# Side-chain preferences of a minibinder against a Bifidobacteriaceae peptidase-domain protein

A tryptophan closes a run of hydrophobic strand residues at the binding site of the target, a peptidase S24/S26A/S26B/S26C domain-containing protein from Bifidobacteriaceae. Nearby lies a loop with an arginine at one end and two glutamates at the other.

Target sequence: MAVPMALEAVHAGFPSVAQDYFDGDFSFDDNVITHPDTTFVMAVAGDSMEGAGIFDGDILVVDRSLAAEENSIVIAAINGELTVKRLIMGADNRPLLHPENPQYPDIPLYLEQEVVIWGVVIGNFHWQNSYARHSRPLEADAAGKPDWEGRNGMQPL

Starting minibinder, 87 residues: MSEEFKRLVKELFEEVLEKGEIEFETEDGDEFYFRRIPVSEDKNGVYSIWKSDKKFKIRLAPDLDMLINFMGQVPDPAEKMLRERSQ

Here is the predicted structure of the unmutated complex.
């Protein structure tokens, strides 16, 4: 389904002379989900990524066809439990999983724990309308509980 | 990418499924790690890591096509690794 797209960017902060007209169409299916066969949505539980603008209750869009690189936000399976973290190069030139919240520790990939990068997060949807948050119509599906059927699937590690 | 490259990656894929794990460092210092991993009840894929001094790529390849795609994203290191391993 396509919707109109603004021709000019909206400036956050100071007002600017707006060119308030819309043209063309924008489709999430065409512009955001470029690999539908490998793209999944998952709900966020917890606060370990708040520094990256990912909050509890957000919907993540995850593409499993993408290779994870430095600064990718990823879904990682750690001992069978899924978590969202940023993948960075550590000081020892080894990749590690970095939470965007100082309350949580980094997780080295080279430890003997089973760590698998499951997919790359390409974006998130954060509800700004409090009605949508209170009504969360698919909380079970939005919570992403099949592999996360335990309440602890998105726990900090 | 060439048919020869795809054939060599197929051989690598089959070898990872047979041995479970392959780790290799090229003469130029590119490191490759591959591990067989279940992706469904009756299907194994290949968890793949390439690392150099400053860059890395990581992905779970559920099948051969995705491993070919992964290796094609680092074609020069991948070709060197395949050549050096076939000593």
């Amino acid at each position: 389904m396509a919707v109109p797209m603004a021709l000019e960017a909206v400036h956050a902060g100071f007002p600017s002379v707006a060119q308030d007209y819309f043209d063309g169409d924008f489709s999430f299916d065409d512009n955001v989900i470029t690999h539908p066969d490998t793209t999944f949505v998952m709900a966020v539980a917890g606060d370990s990524m708040e520094g990256a603008g990912i909050f509890d209750g957000d919907i993540l869009v995850v593409d499993r066809s993408l290779a994870a690189e430095e600064n990718s936000i990823v879904i990682a399976a750690i001992n069978g439990e899924l978590t969202v973290k940023r993948l960075i190069m550590g000081a020892d030139n080894r990749p590690l999983l970095h939470p965007e919240n100082p309350q949580y520790p980094d997780i080295p990939l080279y430890l003997e724990q089973e760590v698998v990068i499951w997919g790359v997060v390409i974006g998130n949807f954060h509800w700004q309308n409090s009605y949508a948050r209170h009504s969360r119509p698919l909380e079970a599906d939005a919570a992403g509980k099949p592999d996360w059927e335990g309440r602890n699937g998105m726990q900090p590690l | 990418m060439s048919e020869e490259f795809k054939r060599l990656v197929k051989e690598l894929f089959e070898e990872v499924l047979e041995k479970g794990e392959i780790e290799f460092e090229t003469e130029d210092g590119d490191e490759f790690y591959f591990r067989r991993i279940p992706v469904s009840e009756d299907k194994n894929g290949v968890y793949s890591i390439w690392k150099s001094d400053k860059k890395f790529k990581i992905r779970l390849a559920p099948d051969l096509d995705m491993l070919i795609n992964f290796m094609g994203q680092v074609p020069d290191p991948a070709e060197k690794m395949l050549r050096e391993r076939s000593q």

Every complex described here is a model, and every binding outcome is predicted from those models rather than measured.

At the start, the binder's fourth strand runs along the target loop, with binder I58 and target A68 hydrogen-bonded backbone to backbone. The binder's second helix touches the same loop, while its I37 and Y47 meet target V116. Each mutant is made from the incumbent, the best design so far, and compared with it. Residues belong to the binder unless assigned to the target.

## 1. Y47L, K51H, R59W

Y47L, K51H and R59W make a far poorer predicted binder. In the incumbent, Y47 and R59 hydrogen-bond to the backbone of target I117 and S65, respectively. Leucine cannot supply the first bond, and tryptophan may fit the loop badly, but the mutant has no reliable pose in which to check.

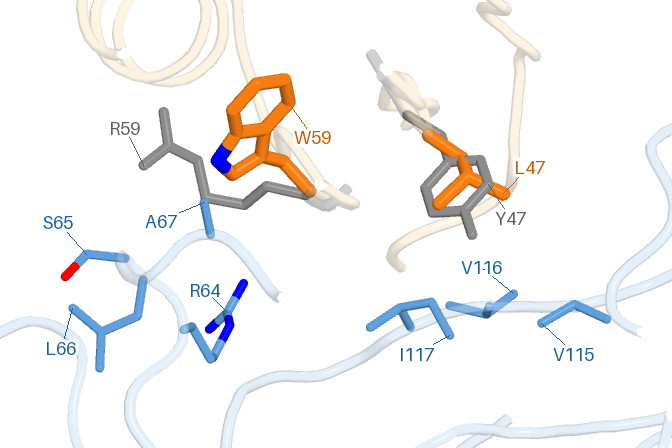
R59W and Y47L near target S65 and I117, with old side chains gray, new ones orange and target residues blue. Dashes in these pictures mark polar contacts in a single prediction; the text counts only contacts that most of the models share.

## 2. R35Y, I58A, M66D

With R35Y, I58A and M66D, the design is a much poorer predicted binder, and its placement becomes uncertain. I58 normally rests against target L87 and I117, which alanine is probably too short to reach. Aspartate also adds a charge where M66 meets target S65.

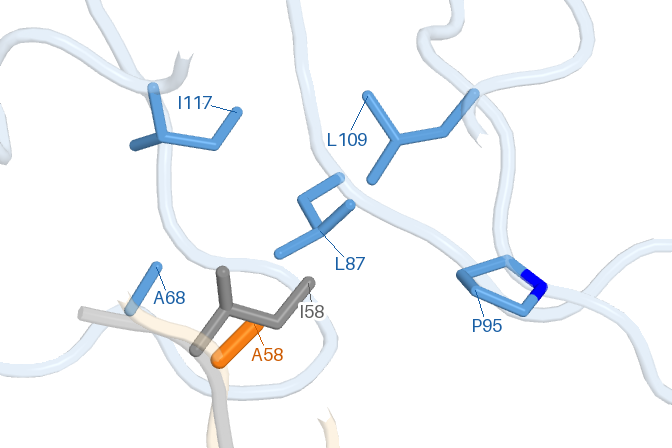
I58A among target A68, L87 and I117.

## 3. K51R, K57Y, L60Q

The mutant carrying K51R, K57Y and L60Q is a far poorer predicted binder. Tyrosine cannot keep the salt bridge from K57 to target E69, while the other two positions only graze the target. With no convincing complex, the cause stays open.

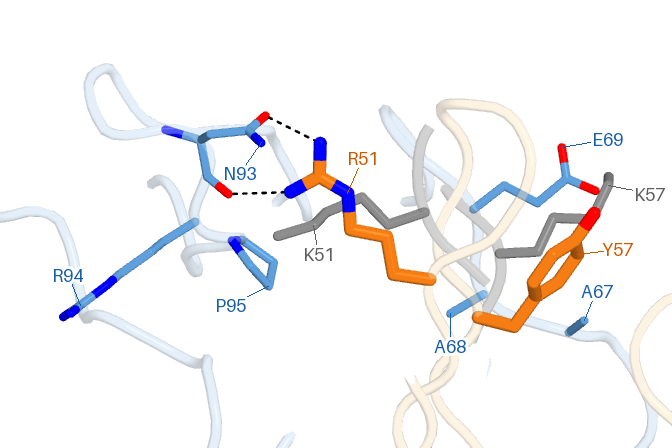
K51R and K57Y beside target E69, N93, R94 and P95.

## 4. M66D, F70M, Q73K

M66D, F70M and Q73K, all in the second helix, yield a much poorer predicted binder with no settled pose. The incumbent lays M66 against target S65 and F70 against target A67, so these edits may spoil the helix's nonpolar contact with the loop.

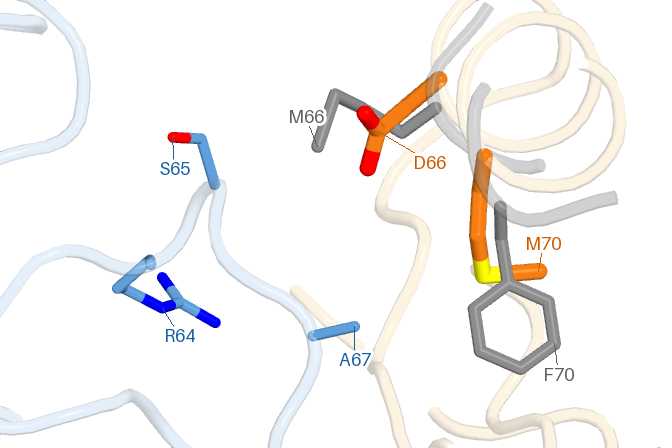
M66D and F70M near target R64, S65 and A67.

## 5. F24Y, Y33H, V39I, K51L

F24Y, Y33H, V39I and K51L give a better predicted binder, and all four are carried forward. On the third strand, L51 packs against target R94 and P95, which lysine only brushes, and binder E31 gains a salt bridge to target R94. Leucine plausibly suits the proline ring, although its contribution is not isolated. I39 makes only marginal contact, and positions 24 and 33 make no steady contact.

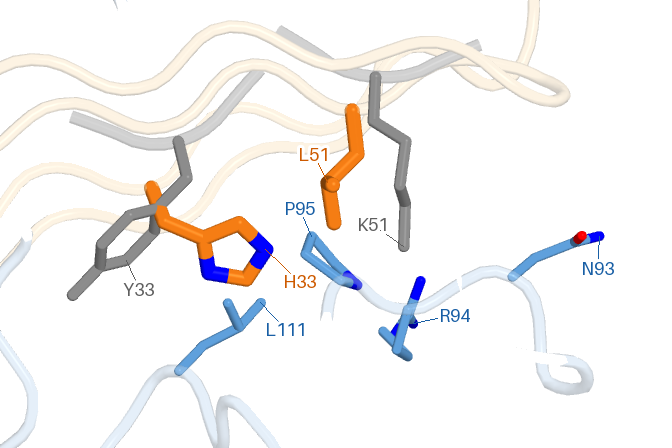
K51L and Y33H with target N93, R94, P95 and L111.

## 6. Y24F, R35P, I39V, S40G

Combining Y24F, R35P, I39V and S40G produces a far poorer predicted binder that cannot be placed reliably. In the incumbent, R35 hydrogen-bonds to the backbone of target Q113 and V115. Proline cannot do so and, together with glycine, may destabilize the second strand.

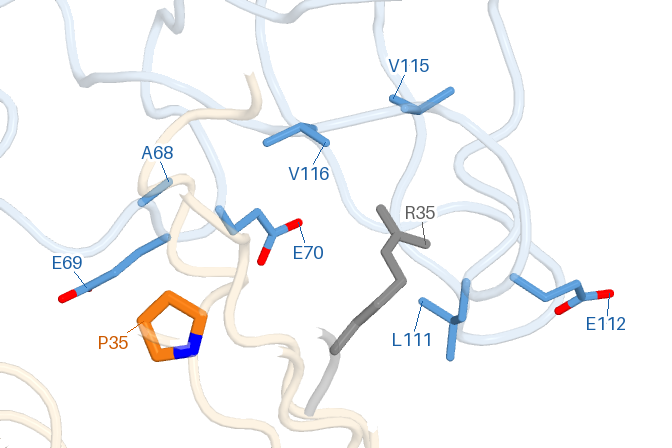
R35P laid onto the incumbent's pose, near target V115 and V116.

## 7. R59M

R59M alone makes a better predicted binder, which becomes the incumbent. Methionine gives up arginine's hydrogen bond to the backbone of target S65 but still covers target S65, L66 and A67, and binder N69 now bonds to that backbone instead. A flexible, uncharged side chain seems to suit this neutral stretch. Contacts also shift elsewhere: I37 gains packing against target V116, while E31 and L51 lose their hold on target R94.

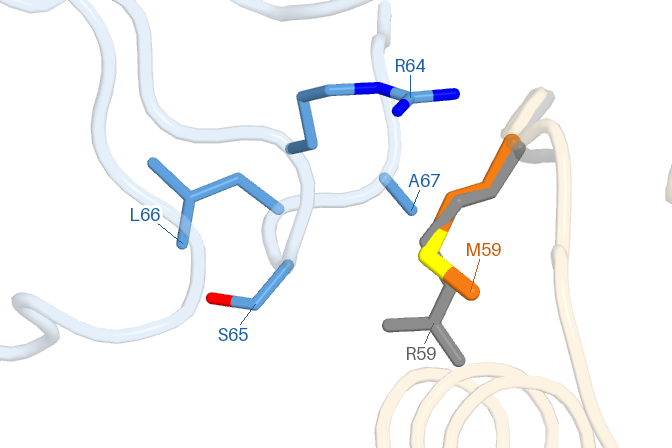
R59M against target S65, L66 and A67.

## 8. L51R, F56Y, K57L, I58F

L51R, F56Y, K57L and I58F leave a far poorer predicted binder. R51 and Y56 add hydrogen bonds to the backbone of target N93 and M89, and F58 reaches target L87 and L109. However, L57 cannot form the salt bridge to target E69, position 51 stops packing against target P95, and Q73 no longer packs against target A67. The added contacts evidently do not ensure a better fit.

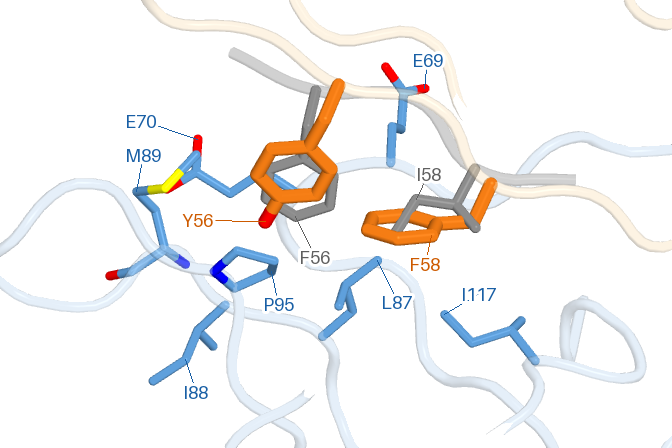
F56Y and I58F among target L87, M89, P95 and I117.

## 9. V9A, L17K, D53K, Q73E

After V9A, L17K, D53K and Q73E, the mutant is a comparable predicted binder, so the incumbent stays. Positions 9 and 17 lie outside the interface, and 53 is at its fringe. E73 loses glutamine's hydrogen bonds to the backbone of target S65 and A67, suggesting that they are dispensable here or offset by another edit.

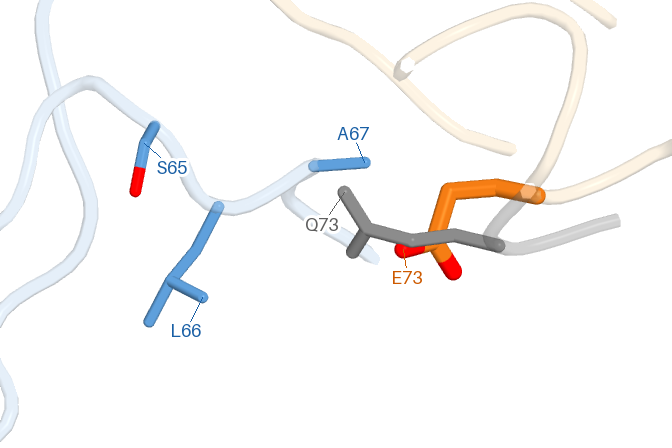
Q73E beside target S65, L66 and A67.

## 10. I58V, L60F, M66L, Q73K

The edits I58V, L60F, M66L and Q73K result in a poorer predicted binder. The shorter V58 keeps the backbone bond to target A68 but loses target P95, and both position 73 and N69 lose their hydrogen bonds to the loop. F60 newly meets target W118 and W148, apparently without making up the difference.

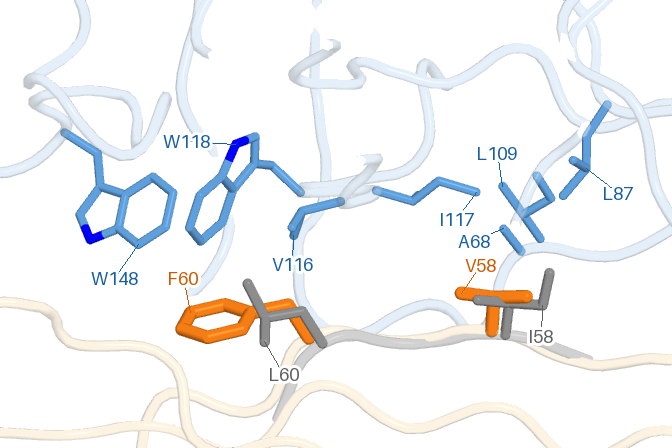
I58V and L60F with target A68, I117, W118 and W148.

## 11. I37V, Y47F, L60F

I37V, Y47F and L60F give about as good a predicted binder as the incumbent and are not kept. All three new side chains lie against target V116. Without a hydroxyl, F47 cannot hydrogen-bond to target I117 but still packs there, so the ring may matter more than the bond. The K57 salt bridge also disappears without a net penalty.

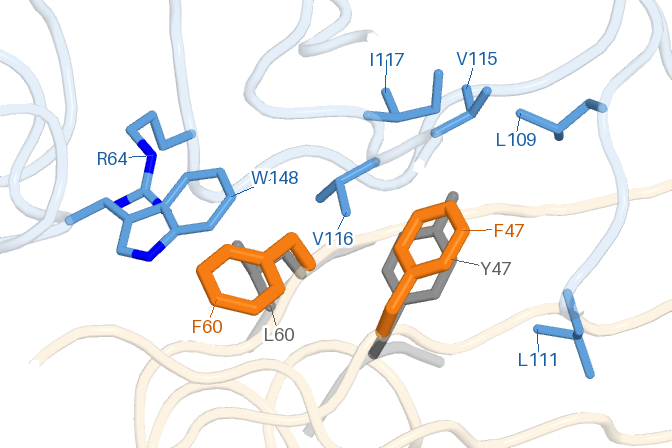
Y47F and L60F near target V116 and I117.

## 12. K54L, I58V, M59R

K54L, I58V and M59R turn the incumbent into a much poorer predicted binder with no dependable pose. M59R reverses a favorable edit, and valine trims the side chain touching target P95 and I117. Both are plausible causes, although peripheral position 54 cannot be excluded.

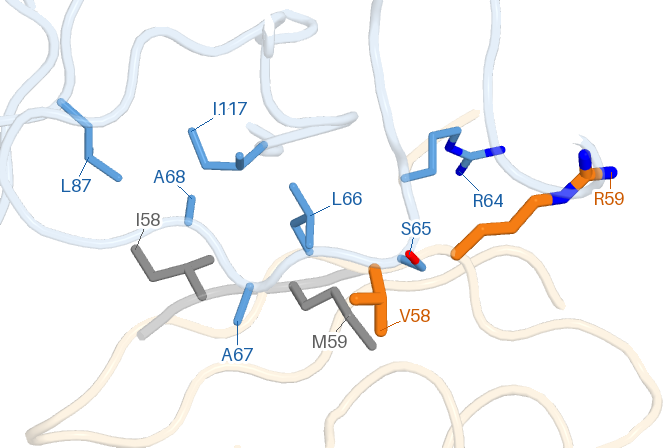
M59R and I58V overlaid on the incumbent's pose, with target S65 to A68 and I117.

## 13. D53K, P62E, P75E

With the loop edits D53K, P62E and P75E, the mutant is a better predicted binder and takes over as incumbent. Where proline has no steady contact, E62 forms a salt bridge with target R64. That arginine also gains a hydrogen bond from the L60 backbone and packing from M66. K53 remains peripheral and E75 makes no steady contact, so the charge pair is the likeliest explanation, though it is not tested alone.

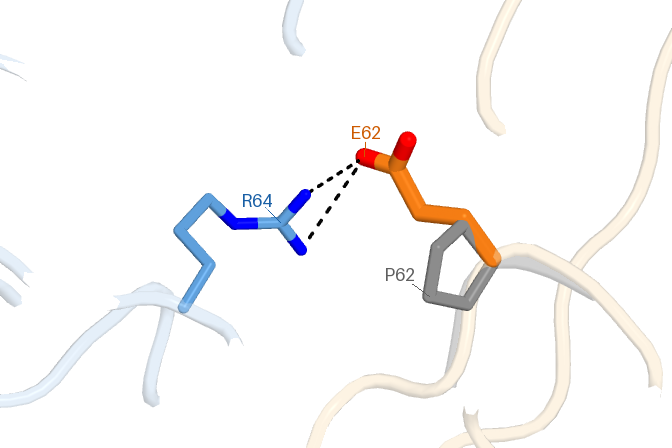
P62E beside target R64.

## 14. K10E, Y47F, I58A

K10E, Y47F and I58A make a far poorer predicted binder whose position on the target is unresolved. Position 10 is outside the interface, and Y47F is tolerated in mutant 11. Suspicion therefore falls on alanine, which removes most of the side chain contacting target P95 and I117.

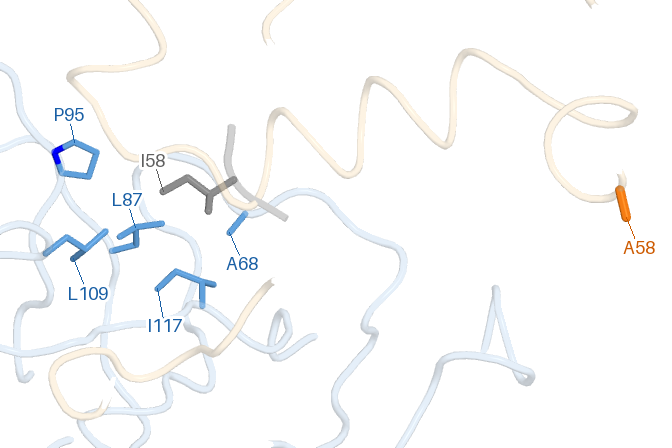
I58A placed on the incumbent's pose, among target A68, P95 and I117.

## 15. S40Y, K55V, I58W, N69Y

Introducing S40Y, K55V, I58W and N69Y gives a much poorer predicted binder. Tryptophan may overfill the space beside target P95 and I117, and tyrosine is unlikely to reproduce the bond from N69 to target S65. No trustworthy pose is available to distinguish these ideas.

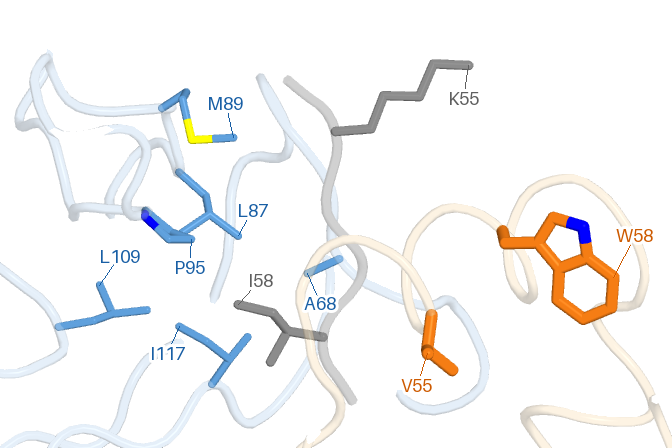
I58W and K55V superimposed on the incumbent's pose, near target M89, P95 and I117.

## 16. P38T, E41I, K57Y, L60A

The mutant with P38T, E41I, K57Y and L60A is a far poorer predicted binder and has no clear docking position. As in mutant 3, tyrosine removes the charge facing target E69 while L60 also changes. Because mutant 11 tolerates losing that salt bridge, tyrosine's bulk or the loss of leucine may also matter.

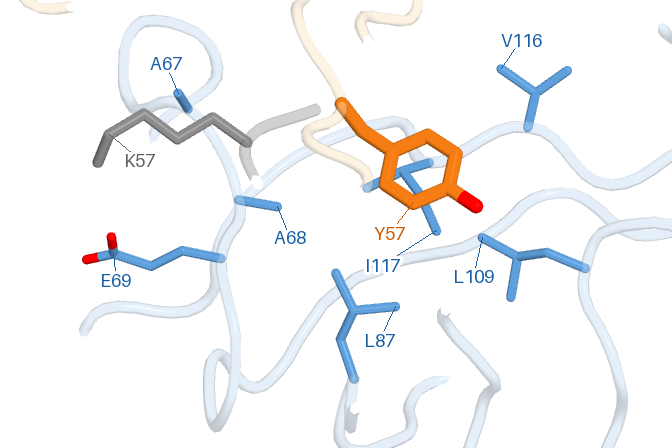
K57Y laid onto the incumbent's pose, beside target A67, A68 and E69.

## 17. R35Y, K53P, Q73E

R35Y, K53P and Q73E together yield a much poorer predicted binder, without a reliable complex. Contacts explain little: R35 has no steady partner in the incumbent, K53 only skims the target, and Q73E is tolerated in mutant 9. Proline may distort the loop before the fourth strand, or tyrosine may disturb the second strand.

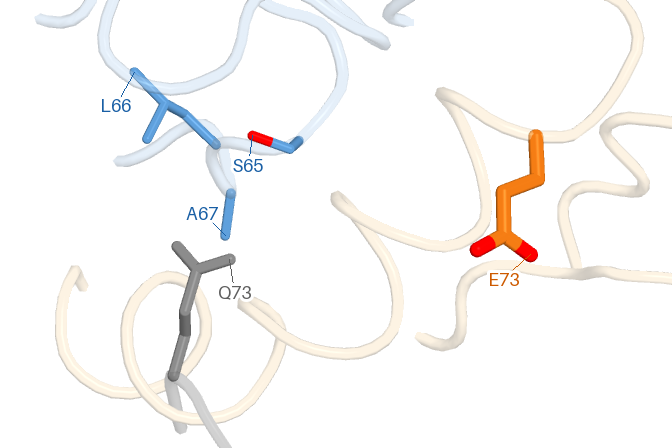
Q73E overlaid on the incumbent's pose, with target S65, L66 and A67.

## The final design and the target's preferences

Mutant 13 is the best design overall and a far better predicted binder than the start, with a confidently modelled interface. It carries F24Y, Y33H, V39I, K51L, D53K, R59M, P62E and P75E.

Final sequence: MSEEFKRLVKELFEEVLEKGEIEYETEDGDEFHFRRIPISEDKNGVYSIWLSKKKFKIMLAEDLDMLINFMGQVEDPAEKMLRERSQ

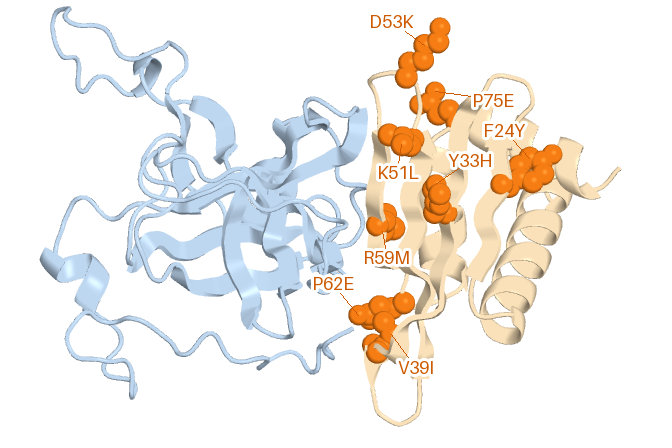
The final complex, with the target pale blue, the binder pale orange and side chains that differ from the start as orange spheres.

The predictions favor an interface centered on the binder's fourth strand. F56 spreads an aromatic ring over target L87 to M89 and P95, while I58 pairs with the backbone of target A68 and sets a medium-sized hydrophobic side chain against target P95 and I117. At position 59, methionine is preferred to arginine, the only preference isolated by a single edit. Complementary charges flank this core, with K57 facing target E69 and E62 facing target R64.

Around the strand, the favored designs have an aromatic ring at 47 against target V116 and I117, and aliphatic side chains at 37 and 51. The second helix covers the target loop with nonpolar M66 and F70 and the amides of N69 and Q73, the last apparently replaceable.

The predictions discourage shrinking or enlarging I58, replacing K57 with tyrosine or leucine, placing aspartate at 66, and introducing proline at 35 or 53, although each of these cautions rests on mutants with several edits.